Designing a minibinder against a methyltransferase type 11 domain-containing protein

The target was a methyltransferase type 11 domain-containing protein from the Microgenomates group.

Target sequence: MQNSNKLNRQQKAAELHKQVPPNHYARSIKESFLHRFWHTTRFKEIGEMIEPAGGKILDIGSADGTFTKVIIEKSKATKVVGIDVLAASISYAKRRFARSKIVSFRVADAHALPFPTRTFDAVFCLETLEHVEDPTQVASEIHRVLKDDGYAVILVPNENILFRIGWFFWLMGPGKIWKNTHIQDLSAEAIMTTLGKANFRTKETRRFLLGMLQAVKVVKK

Starting binder sequence: MTREERLEKAADEFIKYSKENDGKLDVELLLELLDALIEYVSEDPKAVAIFEEAKKYALENPNDPPEKQYSMMFKFWEEFVEAQ

Predicted structure:
């Protein structure tokens, strides 16, 4: 009787995970013209920040693996590891990349990365740092797992006036179901402060999409 | 006042009214926001034309449901962003 009840709960949990969207941000891009536009523009700009030096790469907040594909195509990486806290997103990404020999995905919390010190040649943290509970701790973990000559790329929204206007029109219209999706909105200045506290030096900054997105490439001090 | 300061003020007033009035859209505040946007993008004739079309929609459809009015403003916003 207890084994039957346990199996039923496990089956229900598995069915709920199958029904949970793999990543609401990526799905929103597929369901909204703005998200498609944002997706394309950020791929171009972040793709230009990827160094084609190969090596081992970590993709933090990899979600359904959509940007992970760009990393594979542009970096000449020998290994790419994607992590996310959402098991459904990781399961989707694993199926999507089932034929790749250089990509793996795992459920992990960026506040405590399950990797040794000085493991990765590059770390990407795209549209993730603004949503974590402790961005300073995540930045410190990124610093720890980076090799001494490695780099990281951090992408966050820059909520300027144009962003605020477009976002409001969207939330009151087609995006009404996404109200309160931001947990923490870090300013561009706050992100720079966070990275400095984690002993990073800024190598390059890009602002794009009318200044509504900001990416920074950082290296260890 | 700079173009950015006018735009911020117009946006703040428009958004405040909507939040205080259960999502209702005030057409006069919207028209001022669109005028502030047109001034802000004045050096880009394509962007000006897009927001002039948004003003025309707002004037011709004041009784559309608020959700439709917002969706149409977002459509014009998308056109503006895409034209960049």
């Amino acid at each position: 009787m207890q084994n039957s009840n346990k199996l039923n709960r496990q089956q229900k949990a598995a069915e709920l995970h199958k029904q949970v969207p793999p990543n609401h941000y990526a799905r929103s891009i597929k369901e909204s013209f703005l998200h498609r536009f944002w997706h394309t523009t950020r791929f171009k700009e972040i793709g230009e920040m990827i160094e084609p030096a190969g090596g081992k790469i970590l993709d933090i907040g990899s979600a359904d693996g959509t940007f992970t594909k760009v990393i594979i195509e542009k970096s000449k990486a020998t290994k790419v590891v994607g992590i996310d806290v959402l098991a459904a997103s990781i399961s989707y990404a694993k199926r999507r990349f089932a034929r790749s020999k250089i990509v793996s995905f795992r459920v992990a919390d960026a506040h405590a990365l399950p990797f040794p010190t000085r493991t990765f040649d590059a770390v990407f943290c795209l549209e993730t740092l603004e949503h974590v509970e402790d961005p300073t701790q995540v930045a410190s973990e990124i610093h720890r797992v980076l090799k001494d000559d490695g780099y990281a790329v951090i992408l966050v929204p820059n909520e300027n006036i144009l962003f605020r206007i477009g976002w409001f029109f969207w939330l009151m219209g087609p995006g009404k179901i996404w109200k309160n999706t931001h947990i923490q909105d870090l300013s561009a200045e706050a992100i720079m402060t966070t990275l400095g506290k984690a002993n990073f030096r800024t190598k390059e900054t890009r602002r794009f999409l009318l200044g509504m997105l900001q990416a920074v490439k950082v290296v260890k001090k | 006042m700079t173009r950015e300061e006018r735009l911020e003020k117009a946006a703040d007033e428009f958004i405040k009214y909507s939040k205080e009035n259960d999502g209702k859209l005030d057409v006069e505040l919207l028209l001022e926001l669109l005028d502030a946007l047109i001034e802000y993008v004045s050096e880009d004739p394509k962007a000006v034309a897009i927001f002039e079309e948004a003003k025309k929609y707002a004037l011709e459809n004041p009784n559309d449901p608020p959700e439709k009015q917002y969706s149409m403003m977002f459509k014009f916003w998308e056109e503006f962003v895409e034209a960049q």

Every structure and binding effect described here came from computation, and none was measured.

1. In silico, S71->L, F74->V and E78->A together lowered affinity for the target. All three lay in the binder's helix 4. F74 had packed against target L34, F169, W170 and P174, and the smaller valine no longer reached L34. L71 gained target Y25, A26, I29 and P174, and A78 met target F33, but these contacts apparently could not make up for the lost aromatic ring.

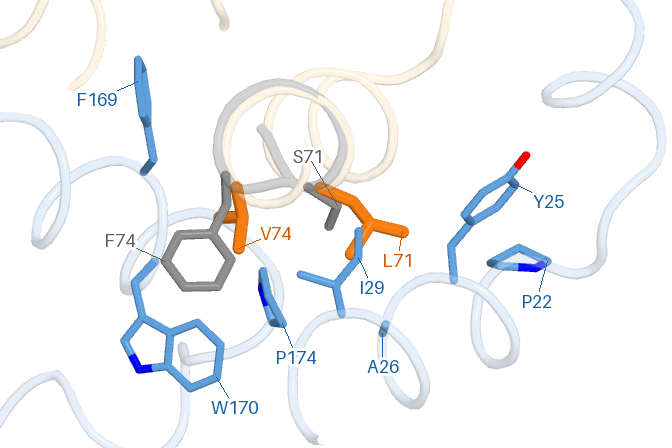
F74->V and S71->L near target Y25, I29, F169, W170 and P174, with the old binder laid onto the new pose, old side chains in gray, new ones in orange and target residues in blue. These views use one predicted model apiece and draw its polar contacts as dashes; the text counts only contacts that most of the models share.

2. Carrying L7->M, L30->H and E78->K, the binder was predicted to bind like the working design, which remained the starting sequence. In helix 1, M7 kept the leucine's contacts with target I161 and I165 and added L162. In helix 2, the more polar H30 gave up target F169, while K78 only grazed the target. Small gains and losses may have cancelled.

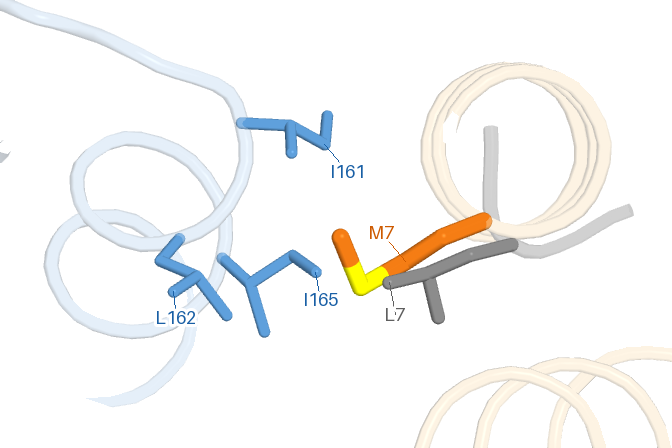
L7->M beside target I161, L162 and I165.

3. E8->I, S71->Y and M73->W made predicted binding weaker. I8 and W73 kept their predecessors' partners, target I161 and F169 respectively, and Y71 settled against target P174. Binder L30 and L33, however, both lost target F169, and L33 also lost I165. A rigid tryptophan in place of a flexible methionine may have crowded helix 2 away from the target.

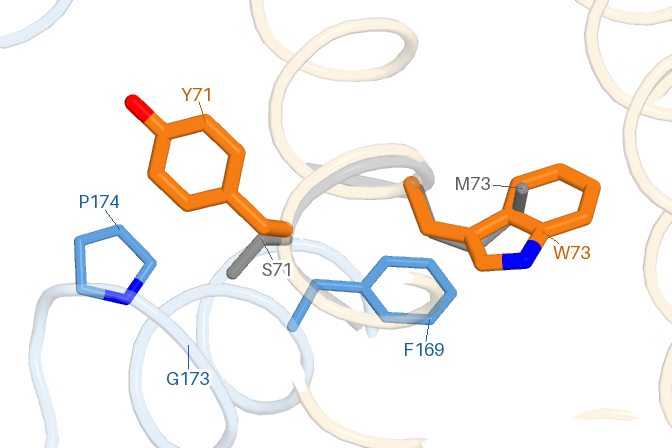
S71->Y and M73->W with target F169, G173 and P174.

4. Adding L7->F, F74->I and Q84->M to the binder made modelled binding far weaker. Of the target residues that F74 had covered, I74 retained only F169, leaving L34, W170 and P174. F7 added target L162, and M84 stayed on target L210 as the glutamine had. Binder L30 and L33 also lost target F169. A branched aliphatic side chain seemed a poor substitute for the broad ring at position 74.

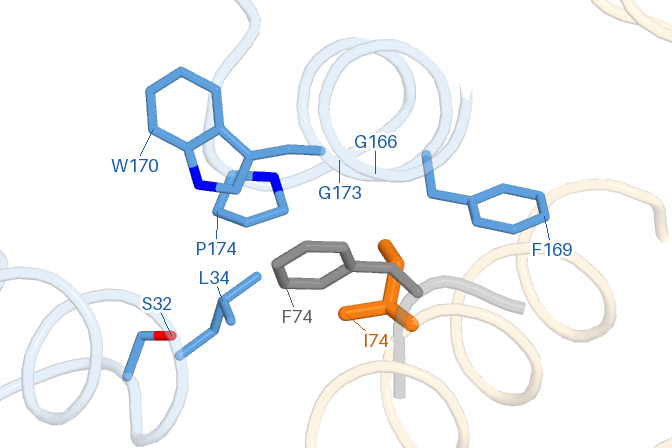
F74->I among target L34, F169, W170 and P174.

5. In silico, L7->I, M73->F and V81->K reduced affinity. V81, in helix 4, had rested on target F37, L209 and L210, whereas the lysine lay against W38 and M212, bringing a charge into hydrophobic surroundings. I7 lost target I165. F73 kept target F169, but as in variant 3, an aromatic residue here coincided with binder L30 and L33 losing that partner.

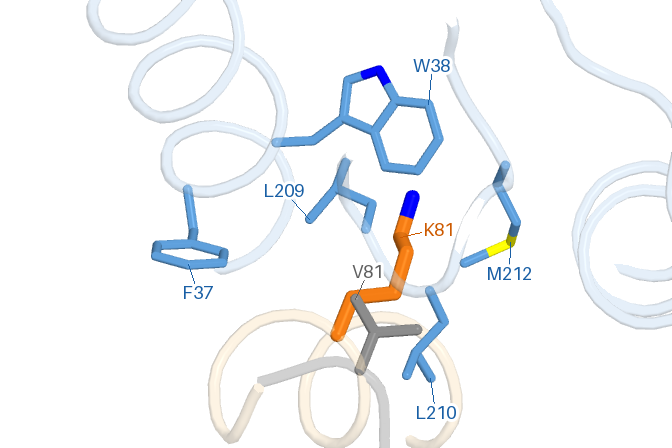
V81->K near target F37, W38, L209, L210 and M212.

6. With D12->E and Y70->R, the binder was expected to bind worse than the working design. D12, in helix 1, had formed a salt bridge with target R164, which the longer glutamate merely brushed. Y70, in helix 4, had packed against target F168 and M172, and arginine kept only M172. Either the lost ion pair or the lost aromatic contact could have been responsible.

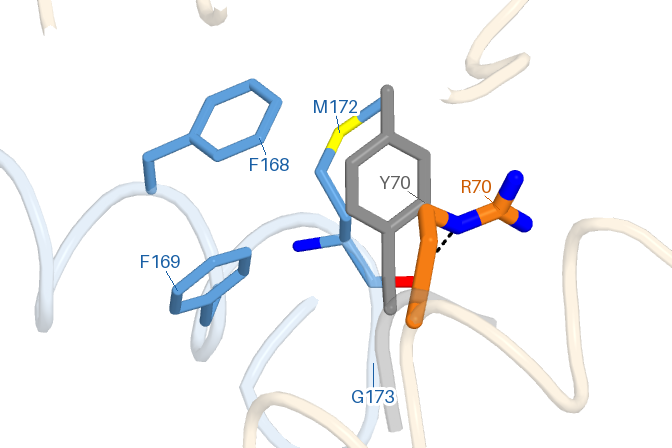
Y70->R beside target F168, F169 and M172.

7. F74->H, E78->W and Q84->F weakened computed binding. H74 still touched target F169, W170 and P174, but no longer L34. W78 took up target L34 and W38, and F84 remained on target L210. The contacts alone did not explain the decline, although histidine, being smaller and more polar than phenylalanine, may have suited this hydrophobic site less well.

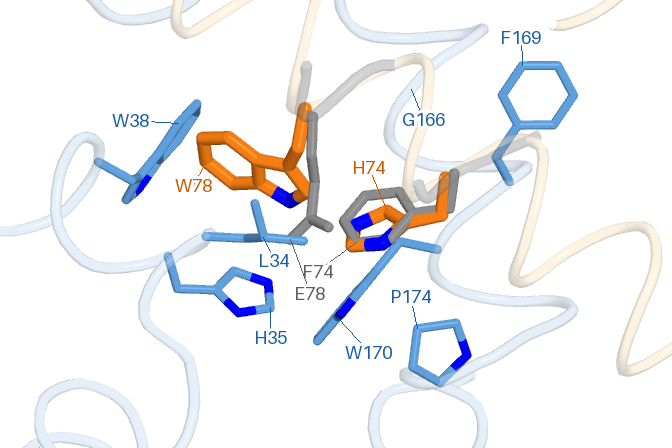
F74->H and E78->W with target L34, W38, F169, W170 and P174.

8. Adding L7->A, A11->Y and F80->I made predicted binding tighter, and this variant became the working design. In helix 1, A11 had touched only target I165, while tyrosine spanned I161, R164 and I165. Its ring could cover both isoleucines and lie along the arginine, perhaps using room freed by A7, which kept only I161. Binder E8 replaced D12 in the salt bridge to target R164, and binder L37 and Y40 gained target I161. I80 largely withdrew from target L210. Y11 was the likeliest source of the gain, though it was not tested alone.

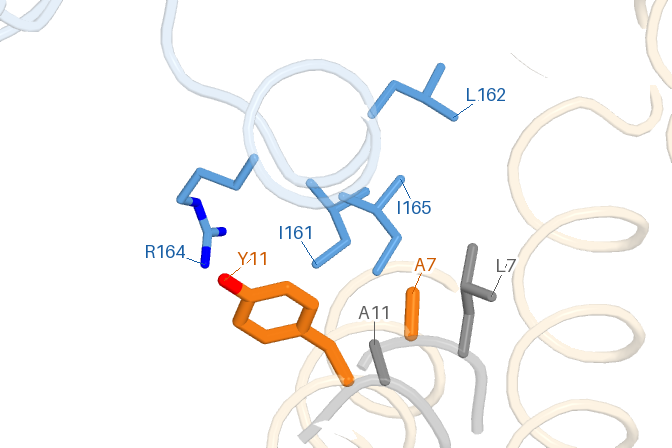
A11->Y and L7->A against target I161, L162, R164 and I165.

9. In silico, Y11->W, F14->L and S71->T lowered affinity relative to the new working design. F14, in helix 1, had packed against target I165, F168 and F169, but leucine made no lasting contact. W11 reached F168 and F169 while leaving target R164, so it may have been filling the vacancy at the expense of the tyrosine's role. T71, like the serine, only skimmed the target.

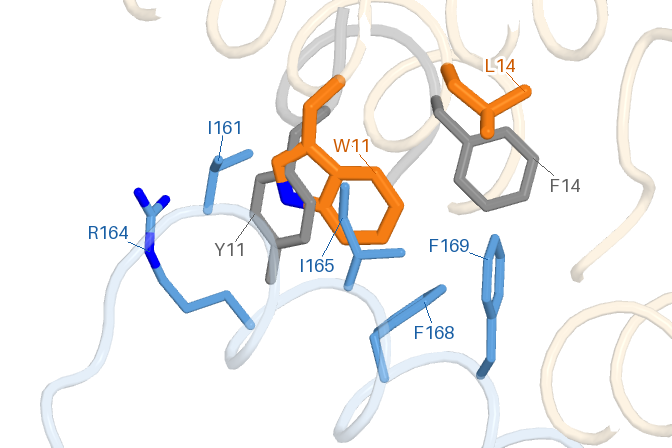
Y11->W and F14->L with target I161, R164, I165, F168 and F169.

10. Carrying Y70->H and F74->S, the binder was predicted to bind far worse than the working design. F74 had been contacting target F33, R36, F169, W170 and P174, of which serine kept only F169 and P174. Binder W77 also lost target F33. H70 retained the tyrosine's partners and added target F169, which pointed to the small, polar serine as the more probable cause.

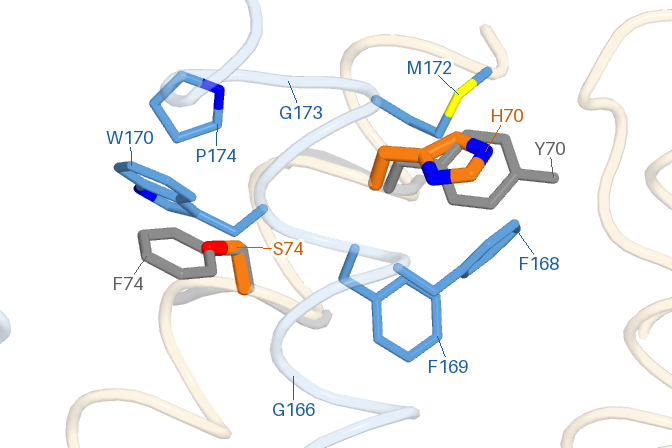
F74->S and Y70->H near target F168, F169, W170, M172 and P174.

11. Y70->V, M73->Y and V81->W made modelled binding weaker. W81 spread from the valine's partner, target L209, onto L34, F37, W38 and M212, and Y73 stayed on target F169. Meanwhile, V70 exchanged target F168 for F169, and binder E78 lost its salt bridge with target R36. A wider reach at one position thus did not guarantee a better design.

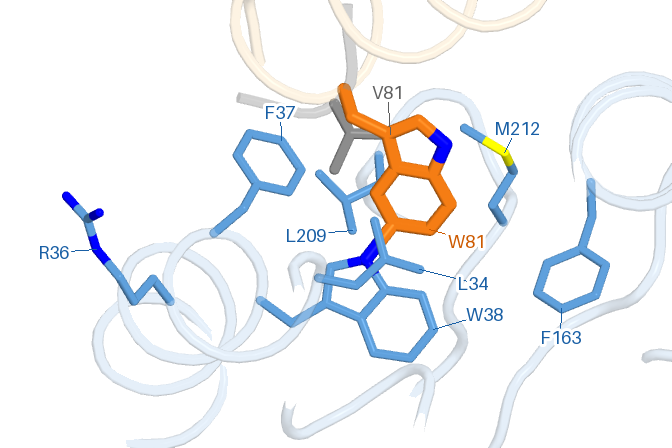
V81->W among target L34, F37, W38, L209 and M212.

12. Adding E8->D, D44->L and Q84->L weakened the expected binding. D8 preserved the salt bridge with target R164. In the binder's loops, L44 kept target L210, and L84 kept L209 and L210, so the extra hydrophobicity brought them no new partners. Binder V81 shifted from target L209 to F37, and E78 stopped packing against target R36. These small changes offered no clear explanation.

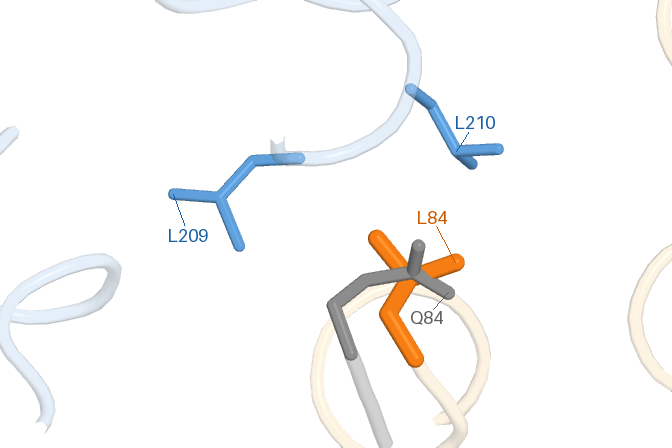
Q84->L beside target L209 and L210.

13. In silico, E8->D and L37->M left affinity about the same. D8 again paired with target R164. In helix 2, M37 extended from target I161 to L162 and I165, but binder Y40 and V41 lost L162, so the methionine seemed mainly to redistribute the packing. The apparent tolerance of D8 suggested that the loop leucines had been the liability in variant 12.

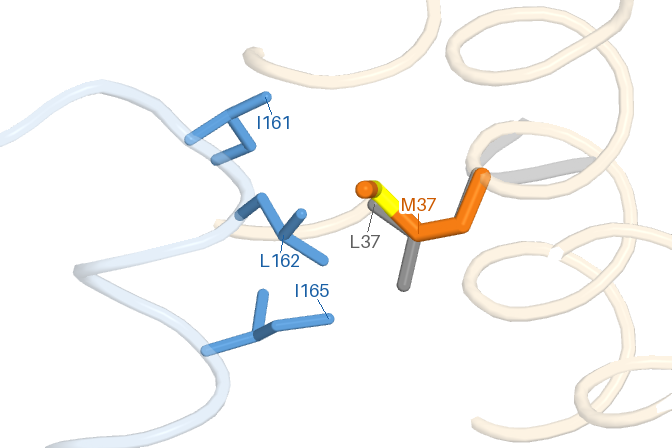
L37->M against target I161, L162 and I165.

14. With L33->Y, V41->I and E78->L, the binder was computed to bind worse than the working design. In helix 2, Y33 added target I161 to I165 as binder L37 lost I161, and I41 kept target L162. E78 had packed against target R36 and formed a salt bridge with it, whereas leucine only brushed target S32 and F33. Removing that charge pair was a plausible cost.

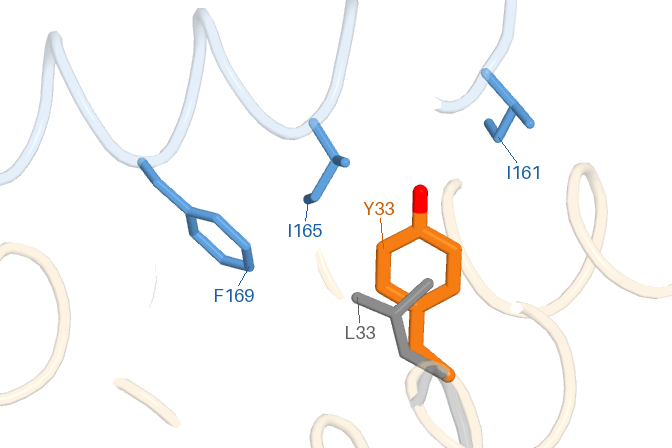
L33->Y with target I161, I165 and F169.

15. G23->Y and S71->W made no appreciable difference to predicted binding, so neither was kept. Both original residues had scarcely reached the target. Y23, in a binder loop, now lay on target M172, and W71 on target P174. These contacts were probably too peripheral for large rings to bury much useful surface.

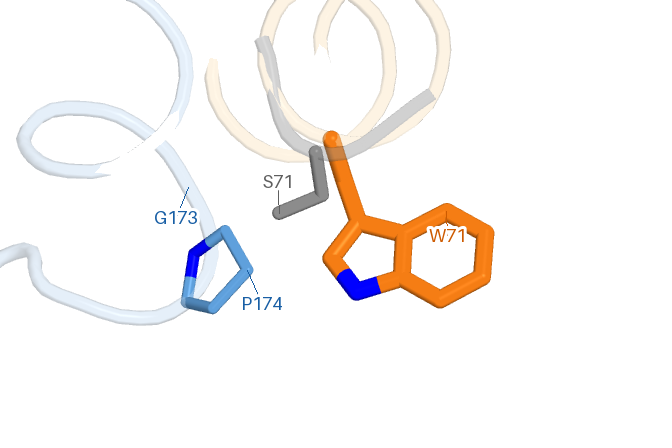
S71->W near target G173 and P174.

16. Adding Y11->A and E67->Q made modelled binding weaker. Alanine only grazed target I161, R164 and I165, which the tyrosine had covered, and the return of binder D12's salt bridge to R164 did not compensate. In helix 4, neutral Q67 lost the packing and salt bridge that E67 had made with target K176. The result supported a role for Y11, although the two losses could not be separated.

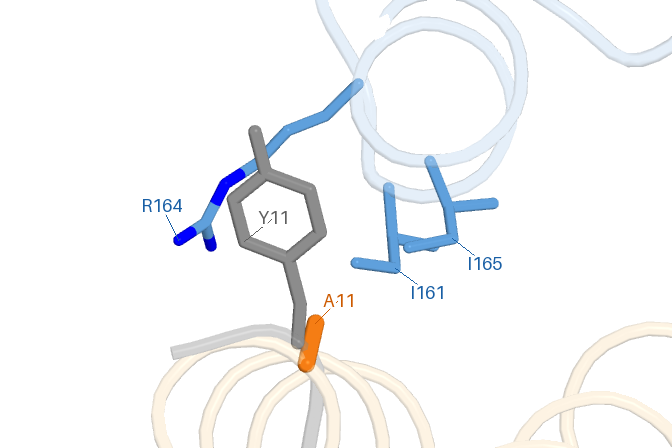
Y11->A beside target I161, R164 and I165.

17. In silico, E67->R and V81->I raised affinity, and both mutations entered the working design. I81 kept target L209, added M212 and made a backbone hydrogen bond with target H39, so a slightly larger aliphatic residue appeared to fit this hydrophobic site. R67 gave up the salt bridge with target K176 but packed against G173 and K176, presumably through its long hydrocarbon stem. That ion pair was therefore dispensable here, although neither mutation could be credited alone.

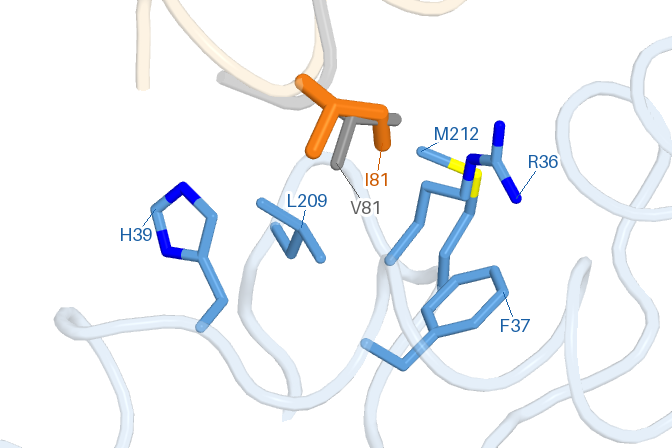
V81->I among target F37, H39, L209 and M212.

Variant 17 was the best design overall, combining L7->A, A11->Y, E67->R, F80->I and V81->I. It was predicted to bind far better than the starting binder, with a confidently modelled interface.

Final binder sequence: MTREERAEKAYDEFIKYSKENDGKLDVELLLELLDALIEYVSEDPKAVAIFEEAKKYALENPNDPPRKQYSMMFKFWEEIIEAQ

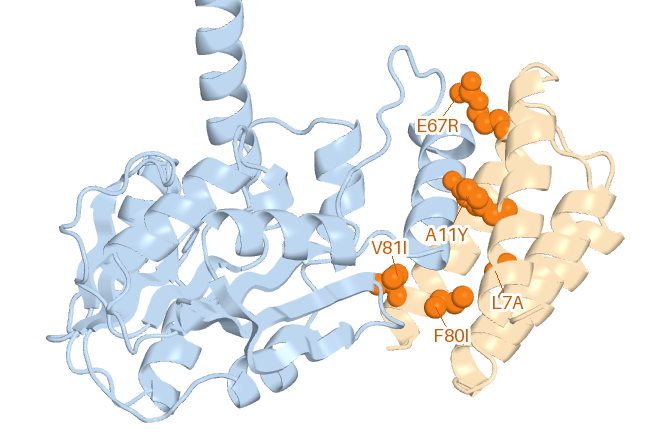
The final complex, with the target in pale blue, the binder in pale orange and the side chains that differ from the start as orange spheres.

The predictions favored a binder that covered the target's hydrophobic helical stretch from I161 to P174 with well-placed aromatic rings. On helix 1, this meant Y11 over target I161, R164 and I165, alongside a small A7, and F14 over target I165, F168 and F169. On helix 4, it meant Y70 against target F168 and M172, and F74 against target F33, R36, F169, W170 and P174. Binder W77, never mutated, packed against target F33, F37, G166 and M212 and hydrogen-bonded to the backbone of L162.

Around those rings, the predictions favored moderate hydrophobic side chains, with M73 on target F169 and I81 on target L209 and M212, while L33, L37, Y40 and V41 of helix 2 lined target I161, L162 and I165. Acidic residues at binder positions 8 and 78 paired with target R164 and R36, and arginine was accommodated at 67.

The predictions argued most strongly against replacing F74, which was mutated in both of the largest declines. They also disfavored variants that replaced Y11, F14 or Y70, put an aromatic residue at 73, placed lysine or tryptophan at 81, or made Q84 hydrophobic. Extra bulk at 23 and 71 brought no predicted gain. Because every variant combined mutations, these preferences remained inferences about individual positions.